Mutating an antibody Fv against an Escherichia outer membrane autotransporter

Target, an outer membrane autotransporter from Escherichia (possibly a single domain of it): MNGTAEYSILNDGYQIVQMGGAANQTTLNNGVLQVYGAANEPTIKGGRLIIEKDGITVFAAIEKGGLLEVKEGD

Starting Fv, numbered sequentially along its heavy (H:) and light (L:) chains: VH: EVQLVESGGGLVQPGGSLRLSCAASGFTFSSYVMHWVRQAPGKGLEWVAATLAKTGSTTYADSVKGRFTISADTSKNTAYLQMNSLRAEDTAVYYCAREDINRDIPFDYWGQGTLVTVSS VL: DIQMTQSPSSLSASVGDRVTITCRASQSIYNFLAWYQQKPGKAPKLLIYSATSLQSGVPSRFSGSRSGTDFTLTISSLQPEDFATYYCQQNFISFTFGQGTKVEIK

Predicted complex (target, then binder):
């Protein structure tokens, strides 16, 4: 997705936040949220939040069972 | 040379506890997701748990939730699996493996495994 | 829970044969699929990741493919050292393995 998504709920899906896009207050119950752009105030109750090189997340809430993966650049 | 060395396996009675260790060397430990995978004698592979030391986040297979705890100590380059309330079906060789999340390469290196036997 | 169903459970083949092993996911896992080889008494070895990418150092006779939720590992010309058990693994969520396929050489 290339725009801004608000208050999305992911139950076992795969969502990509493209460079220049944002996901605000997304709840990940399971599945994968992959972020090249920005994920603001996500809540991760399960599944994987993947922050790609140059992607950002702020104020992430990671509950037990959720995996936060942050890729490092060169 | 990447190395992963498991230890801490042994014989334990049902309801008992064990702590497994996975000592890592040859790579930047905190940047890799560390996994535990088990294999019951004569059976297939079963993923158990994962952690990324950099973020402290963890996830578990449903079969071990509430009984097992994965952790990591970056000062010792070591991942741990605390196994409580052990059952006969937990009998297996336990492997640790690393995942290279920066290159999207799963489980590219594995340890030799350590045997856990849960027997009444 | 994502179930990974592997077939066949075992097979026998001759050196030089083309061998295919199939793995089906119970739901979409996109390309989050890996293949491993395991010989008796040893840890698994990664062959294929992201459904089709060949791991460094793995011979080119190994290849992976995907059609929807069906994944295939192919060995184009079986060699004596390929006698092993093969596992698929989804790494989309929770990292589930298939039950394995034992390849025996006639």
């Amino acid at each position: 997705m290339n725009g801004t998504a608000e208050y999305s709920i992911l139950n076992d899906g795969y969502q990509i936040v493209q460079m220049g896009g944002a996901a605000n207050q997304t709840t990940l119950n399971n599945g994968v949220l992959q972020v090249y752009g920005a994920a603001n105030e996500p809540t991760i109750k399960g599944g994987r939040l993947i922050i790609e090189k140059d992607g950002i997340t702020v104020f992430a809430a990671i509950e037990k069972g959720g995996l936060l993966e942050v890729k490092e650049g060169d | 040379e990447v190395q992963l060395v498991e230890s801490g396996g042994g014989l334990v009675q049902p309801g008992g506890s064990l702590r497994l260790s996975c000592a890592a060397s040859g790579f930047t430990f905190s940047s890799y997701v560390m996994h535990w995978v088990r294999q019951a004698p004569g059976k297939g592979l079963e993923w158990v748990a994962a952690t990324l030391a950099k973020t402290g986040s963890t996830t578990y297979a449903d079969s071990v939730k509430g009984r097992f705890t994965i952790s990591a100590d970056t000062s010792k380059n070591t991942a741990y699996l605390q196994m409580n309330s052990l059952r006969a079906e937990d009998t297996a060789v336990y492997y640790c493996a690393r995942e290279d999340i920066n290159r999207d390469i799963p489980f590219d290196y594995w340890g030799q495994g350590t045997l856990v036997t849960v027997s009444s | 829970d994502i179930q990974m169903t592997q077939s066949p459970s075992s097979l026998s083949a001759s050196v030089g044969d083309r061998v295919t092993i199939t793995c089906r996911a119970s739901q979409s896992i996109y390309n989050f699929l890996a293949w491993y080889q395991q010989k008796p008494g040893k840890a698994p070895k990664l062959l294929i990741y992201s459904a089709t990418s060949l791991q460094s150092g793995v011979p080119s006779r190994f290849s992976g493919s995907r059609s929807g939720t069906d994944f295939t590992l192919t060995i184009s010309s079986l060699q004596p050292e390929d006698f092993a058990t093969y596992y698929c693994q989804q790494n989309f969520i929770s990292f589930t393995f298939g039950q394995g396929t034992k390849v025996e050489i006639k």

All structures and binding outcomes here were predicted by computation, not measured.

The first mutant combined H:Asn102Tyr and L:Phe32Tyr. H:Asn102 had hydrogen-bonded to the backbone of target Glu72, and L:Phe32 had rested against target Tyr14. In this mutant, predicted recognition of the target was intact. The Fv was posed differently, however, with H:Tyr102 on target Ile56 and L:Tyr32 on Val70, so the tie said little about either tyrosine at the original site. The starting design remained the parent sequence.

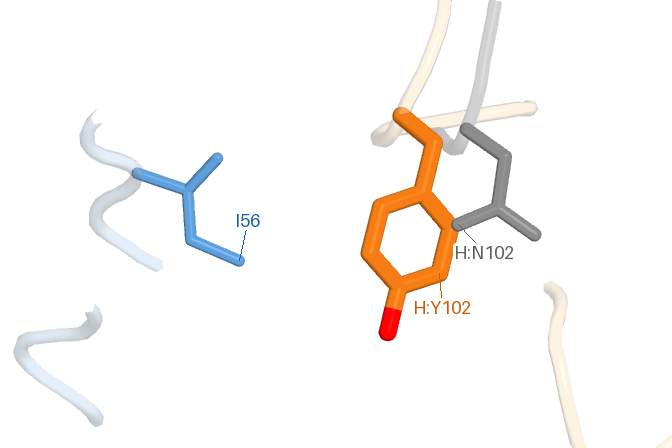
H:Asn102Tyr near target Ile56, with the old binder laid onto the new pose, the old side chain in gray, the new one in orange and target residues in blue. Here and below, any dashes link polar atoms that lie close in one sampled model; the text counts only contacts that most of the models share.

H:Val33Leu lengthened a CDR-H1 side chain that had touched target Glu69. The mutant's modelled grip on the target was tighter than before. H:Leu33 lay against target Leu67, while L:Phe92 gained contacts with Asp12, Gly13 and Gly31. The extra reach toward Leu67 probably helped seat the Fv. This became the parent sequence.

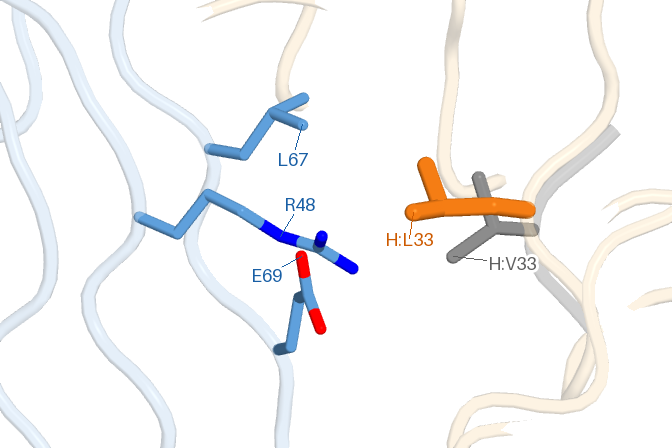
H:Val33Leu with target Arg48, Leu67 and Glu69.

L:Tyr30Met replaced a CDR-L1 ring that had leaned on target Tyr14. After this mutation, the binder was expected to bind far more loosely, and it could not be placed reliably on the target. A flexible methionine may have been a poor substitute for a flat ring against a strand tyrosine. The parent sequence was kept.

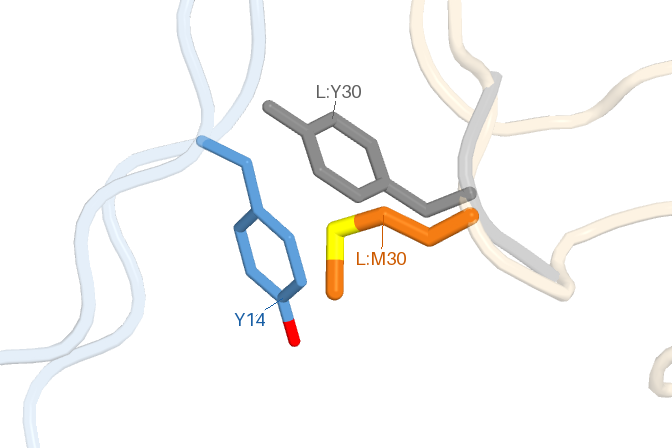
L:Tyr30Met laid onto the parent pose, with target Tyr14.

H:Asp104Glu extended the CDR-H3 acid that had formed a salt bridge with target Lys71. Computed recognition of the target was essentially unchanged. H:Glu104 kept the bridge, lay along Lys71 and hydrogen-bonded to Gln34, but also approached the like charge of target Glu52. Gain and repulsion may have cancelled, and the mutation was not adopted.

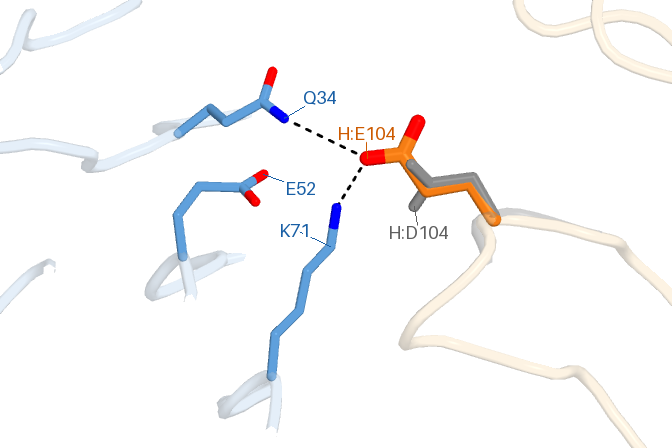
H:Asp104Glu with target Gln34, Glu52 and Lys71.

L:Phe32Leu exchanged the other CDR-L1 ring on target Tyr14 for an aliphatic group. The predicted grip was no tighter or looser than before. L:Leu32 still met Tyr14, suggesting that hydrophobic bulk sufficed here without aromaticity. The parent sequence retained phenylalanine.

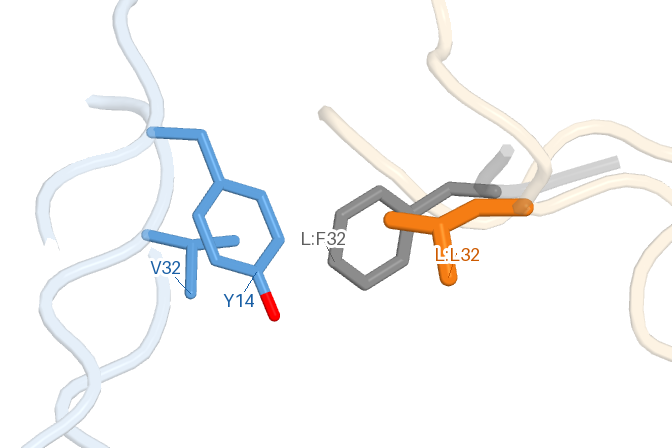
L:Phe32Leu with target Tyr14 and Val32.

H:Glu99Arg reversed a CDR-H3 charge that had paired with target Arg48 while sitting close to the like-charged Glu69. The resulting binder was predicted to bind much more loosely, and no dependable arrangement of the complex emerged. Losing the salt bridge and facing Arg48 with another cation probably outweighed any relief near Glu69. The mutation was dropped.

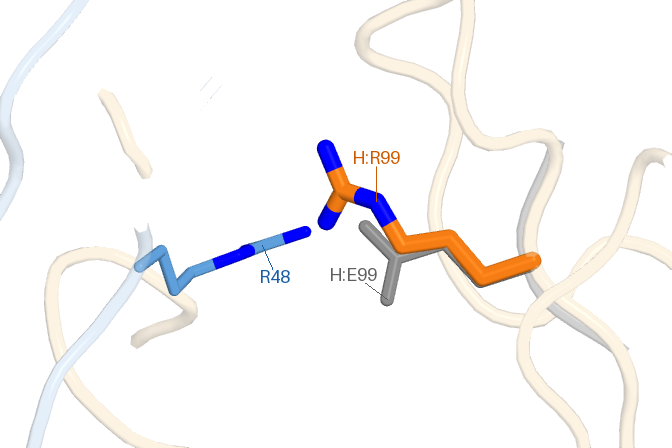
H:Glu99Arg laid onto the parent pose, with target Arg48.

H:Leu33Gln put a polar side chain where leucine had touched target Leu67. In this mutant, modelled recognition was preserved. H:Gln33 lay against both Leu67 and Glu69 and hydrogen-bonded to the latter, while L:Phe92 lost its contacts with Asp12, Gly13 and Gly31. Reach seemed to matter more than strict hydrophobicity at this mixed patch. Leucine stayed in the parent sequence.

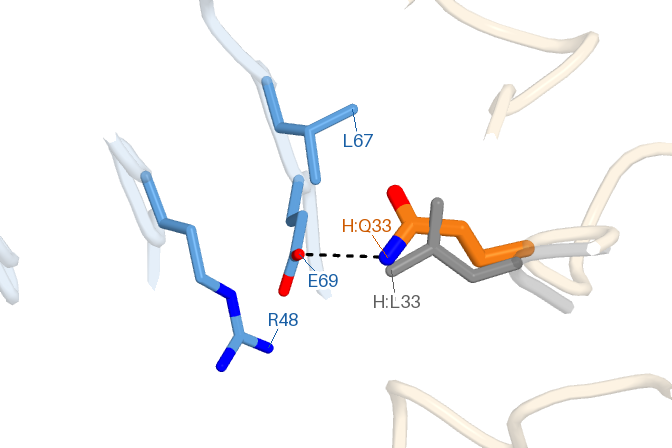
H:Leu33Gln with target Arg48, Leu67 and Glu69.

L:Tyr30Arg placed a long cation where the tyrosine had met target Tyr14. The expected grip was far looser than before, and the Fv's position became uncertain. Arginine can stack on aromatic rings, but like methionine it apparently could not stand in for this tyrosine. It was not carried forward.

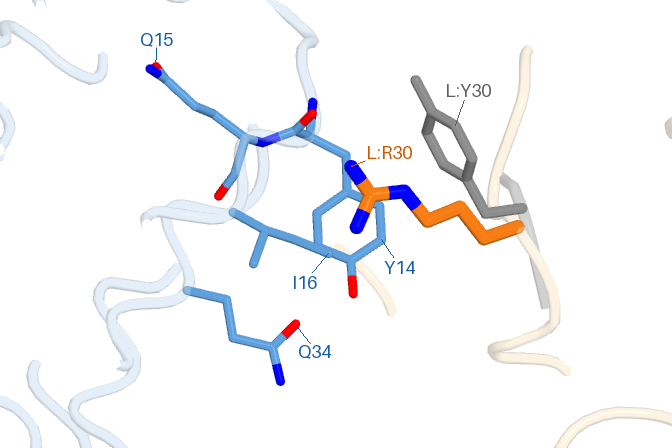
L:Tyr30Arg laid onto the parent pose, with target Tyr14, Gln15, Ile16 and Gln34.

L:Phe32Tyr was next paired with L:Phe95Gln. L:Phe32 had touched target Tyr14, and L:Phe95, in CDR-L3, had covered Arg48 and Leu67. After these mutations, the binder was expected to bind far more loosely, with no trustworthy model of the complex. Losing the ring over Arg48 and Leu67 was a plausible cause, though the two changes could not be separated. Both were discarded.

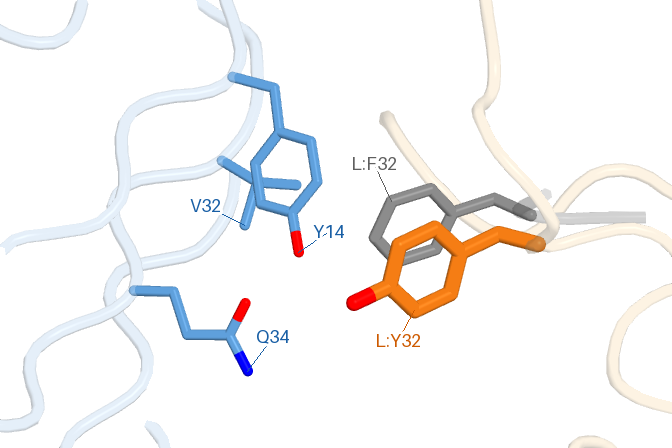
L:Phe32Tyr laid onto the parent pose, with target Tyr14, Val32 and Gln34.

H:Thr58Ile altered a CDR-H2 residue whose backbone had hydrogen-bonded to the backbone of target Gly65. Predicted recognition of the target was better. That bond persisted, and elsewhere H:Leu52 gained contact with target Glu69 and L:Phe32 with Val32. The isoleucine made no new contact itself, so the improvement had no direct explanation, although it may have steadied the local backbone. This mutant became the parent sequence.

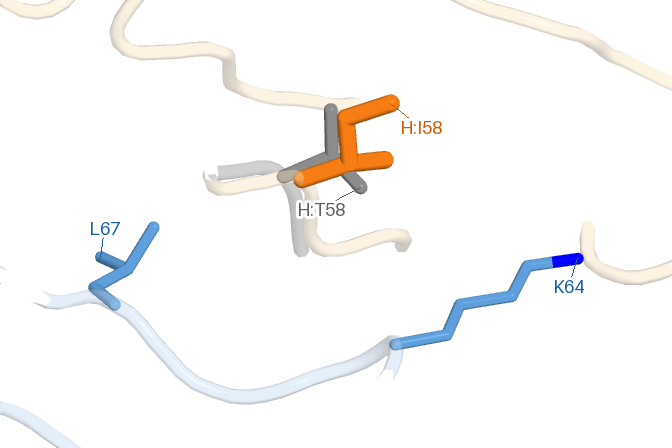
H:Thr58Ile with target Lys64 and Leu67.

L:Gln27Asn and L:Ile93Tyr came together. L:Gln27 had only grazed target Asp12, whereas L:Ile93 had lain across the loop residues Asp12, Asn30 and Gly31. The mutant's computed grip was tighter than before. L:Tyr93 kept those contacts and added a hydrogen bond to Asp12, while L:Asn27 remained marginal. H:Glu99 no longer sat close to target Glu69, and L:Phe92 left Gly13. The new bond and reduced repulsion may both have helped, but neither mutation was tested alone. Both entered the parent sequence.

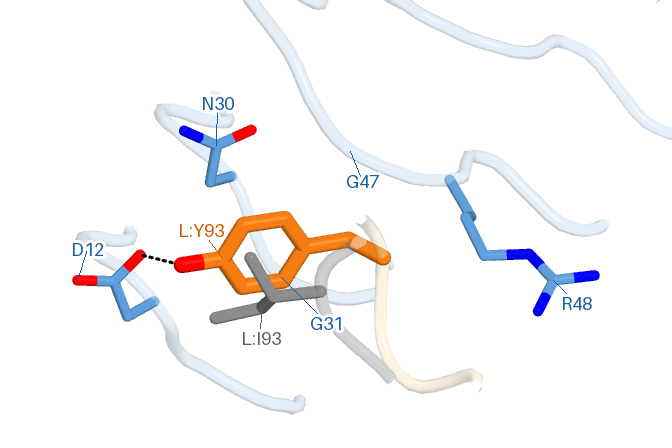
L:Ile93Tyr with target Asp12, Asn30, Gly31, Gly47 and Arg48.

L:Phe95Leu substituted a smaller hydrophobe for the ring on target Arg48 and Leu67. The binder was then predicted to bind much more loosely. L:Leu95 held no consistent contact with the target. Spanning an arginine and a leucine probably required a broad aromatic face, which the earlier glutamine had also lacked. Phenylalanine was retained.

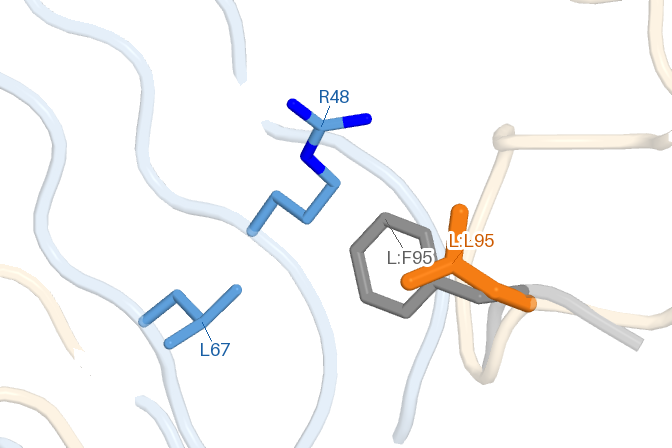
L:Phe95Leu with target Arg48 and Leu67.

L:Tyr93Lys introduced a positive charge where tyrosine had hydrogen-bonded to target Asp12 and covered Asp12, Asn30 and Gly31. In this mutant, modelled recognition was poorer. L:Lys93 formed a salt bridge with Asp12 and still touched Asn30, but lost Gly31. L:Phe92 regained Gly13, and H:Glu99 again neared Glu69. Covering these loops seemed to be worth more than a charge pair, and the parent sequence stood.

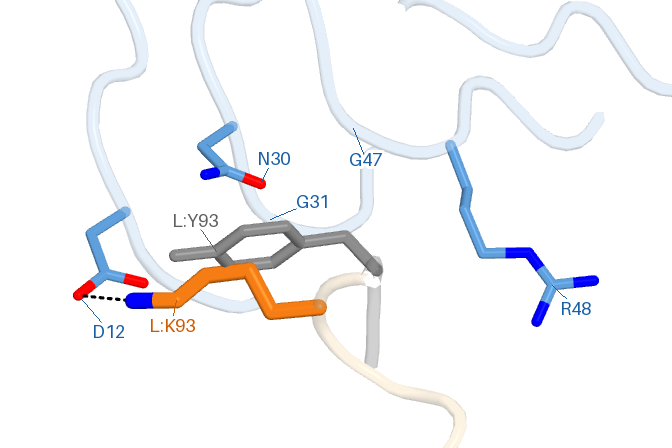
L:Tyr93Lys with target Asp12, Asn30, Gly31, Gly47 and Arg48.

H:Asp104Lys reversed the charge that had paired with target Lys71. The predicted grip was far looser than before. H:Lys104 merely brushed Gln34 and Lys71, and a new hydrogen bond from the H:Asn102 backbone to Lys71 did not compensate. Since glutamate had been tolerated, the negative charge was probably what counted here. The mutation was set aside.

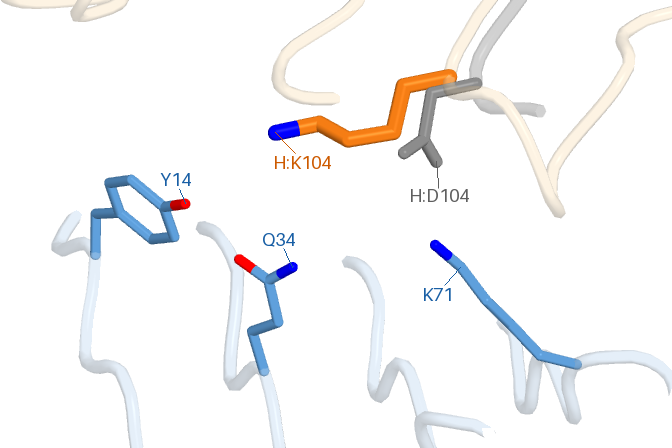
H:Asp104Lys with target Tyr14, Gln34 and Lys71.

H:Asp104Asn and L:Tyr93Arg changed both the acid bridging to target Lys71 and the ring lying over Asp12, Asn30 and Gly31. After these mutations, the binder was expected to bind far more loosely. H:Asn104 kept only a hydrogen bond to Lys71. L:Arg93, like lysine before it, bridged to Asp12 and touched Asn30 but not Gly31, while L:Phe92 regained Gly13. Either change could have contributed, and neither was kept.

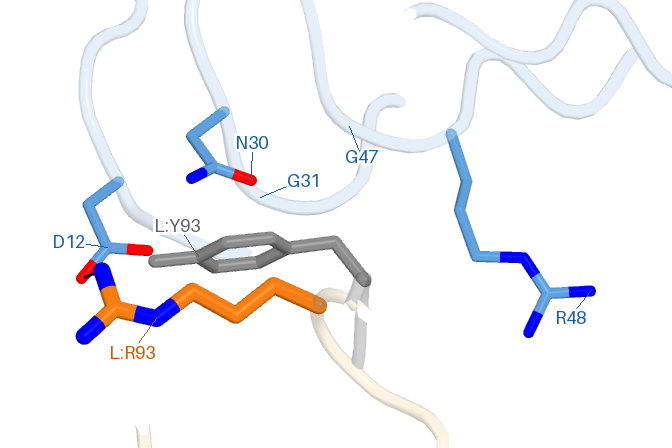
L:Tyr93Arg with target Asp12, Asn30, Gly31, Gly47 and Arg48.

L:Phe92Ser shrank a CDR-L3 residue that had nestled among target Asp12, Tyr14, Gly31 and Val32. Computed recognition of the target was poorer. L:Ser92 only skimmed Val32 and Arg48, although L:Asn27 gained a hydrogen bond to Asp12 and L:Tyr93 reached Gly47. These additions apparently could not replace the lost nonpolar surface. The parent sequence was unchanged.

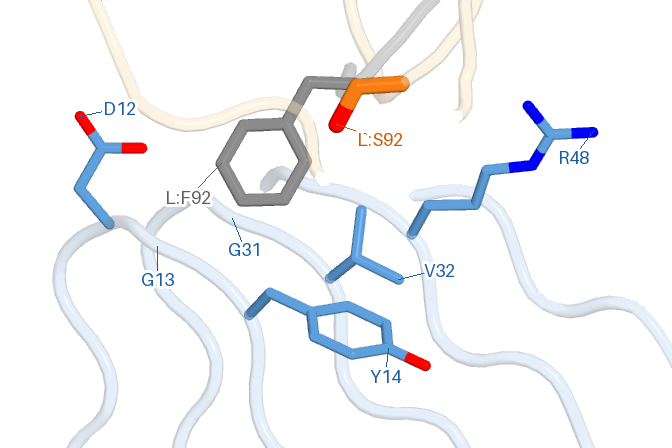
L:Phe92Ser with target Asp12, Gly13, Tyr14, Gly31, Val32 and Arg48.

H:Leu52Arg was combined with L:Tyr30Val. H:Leu52, in CDR-H2, had rested on target Glu69, and L:Tyr30 on Tyr14. The modelled grip was much looser than before. H:Arg52 hydrogen-bonded to the backbone of target Val70 rather than pairing with Glu69, which H:Glu99 again approached. L:Val30 still touched Tyr14. The loss fitted the earlier replacements of L:Tyr30, but the arginine could have shared the blame. Neither mutation was adopted.

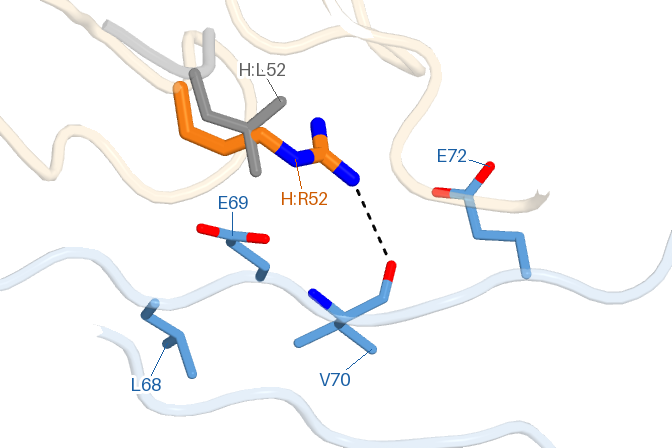
H:Leu52Arg with target Leu68, Glu69, Val70 and Glu72.

The best design carried H:Val33Leu, H:Thr58Ile, L:Gln27Asn and L:Ile93Tyr. It was predicted to bind far better than the starting Fv, with a confidently modelled interface.

Final sequence: VH: EVQLVESGGGLVQPGGSLRLSCAASGFTFSSYLMHWVRQAPGKGLEWVAATLAKTGSITYADSVKGRFTISADTSKNTAYLQMNSLRAEDTAVYYCAREDINRDIPFDYWGQGTLVTVSS VL: DIQMTQSPSSLSASVGDRVTITCRASNSIYNFLAWYQQKPGKAPKLLIYSATSLQSGVPSRFSGSRSGTDFTLTISSLQPEDFATYYCQQNFYSFTFGQGTKVEIK

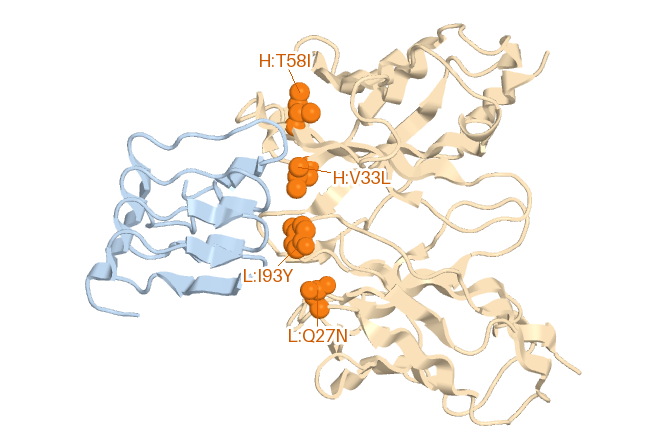
The final complex, with the target in pale blue, the binder in pale orange and side chains that differ from the start as orange spheres.

On the light chain, the predictions favored aromatic side chains: L:Tyr30 on target Tyr14, L:Phe92 among Asp12, Tyr14, Gly31 and Val32, and L:Phe95 over Arg48 and Leu67. L:Tyr93 suited the Asp12, Asn30 and Gly31 loops, combining coverage with a hydrogen bond. L:Phe32 was more forgiving and could be leucine.

On the heavy chain, they favored acids facing the target's bases, with H:Glu99 at Arg48 and either aspartate or glutamate at H:104 for Lys71. H:33 did best with a side chain long enough to reach Leu67, whether leucine or glutamine, and H:58 preferred isoleucine to threonine for reasons that remained unclear. The final model also retained CDR-H2 hydrogen bonds to the backbone of target Gly65 and Leu68, and polar contacts from H:Ser31, H:Lys54 and H:Asn102 to Glu72, though their individual worth was not established.

The changes to avoid, by these predictions, were positive charges opposite target Arg48 or Lys71, nonaromatic replacements at L:30, L:92 or L:95, and trading the ring at L:93 for a salt bridge to Asp12.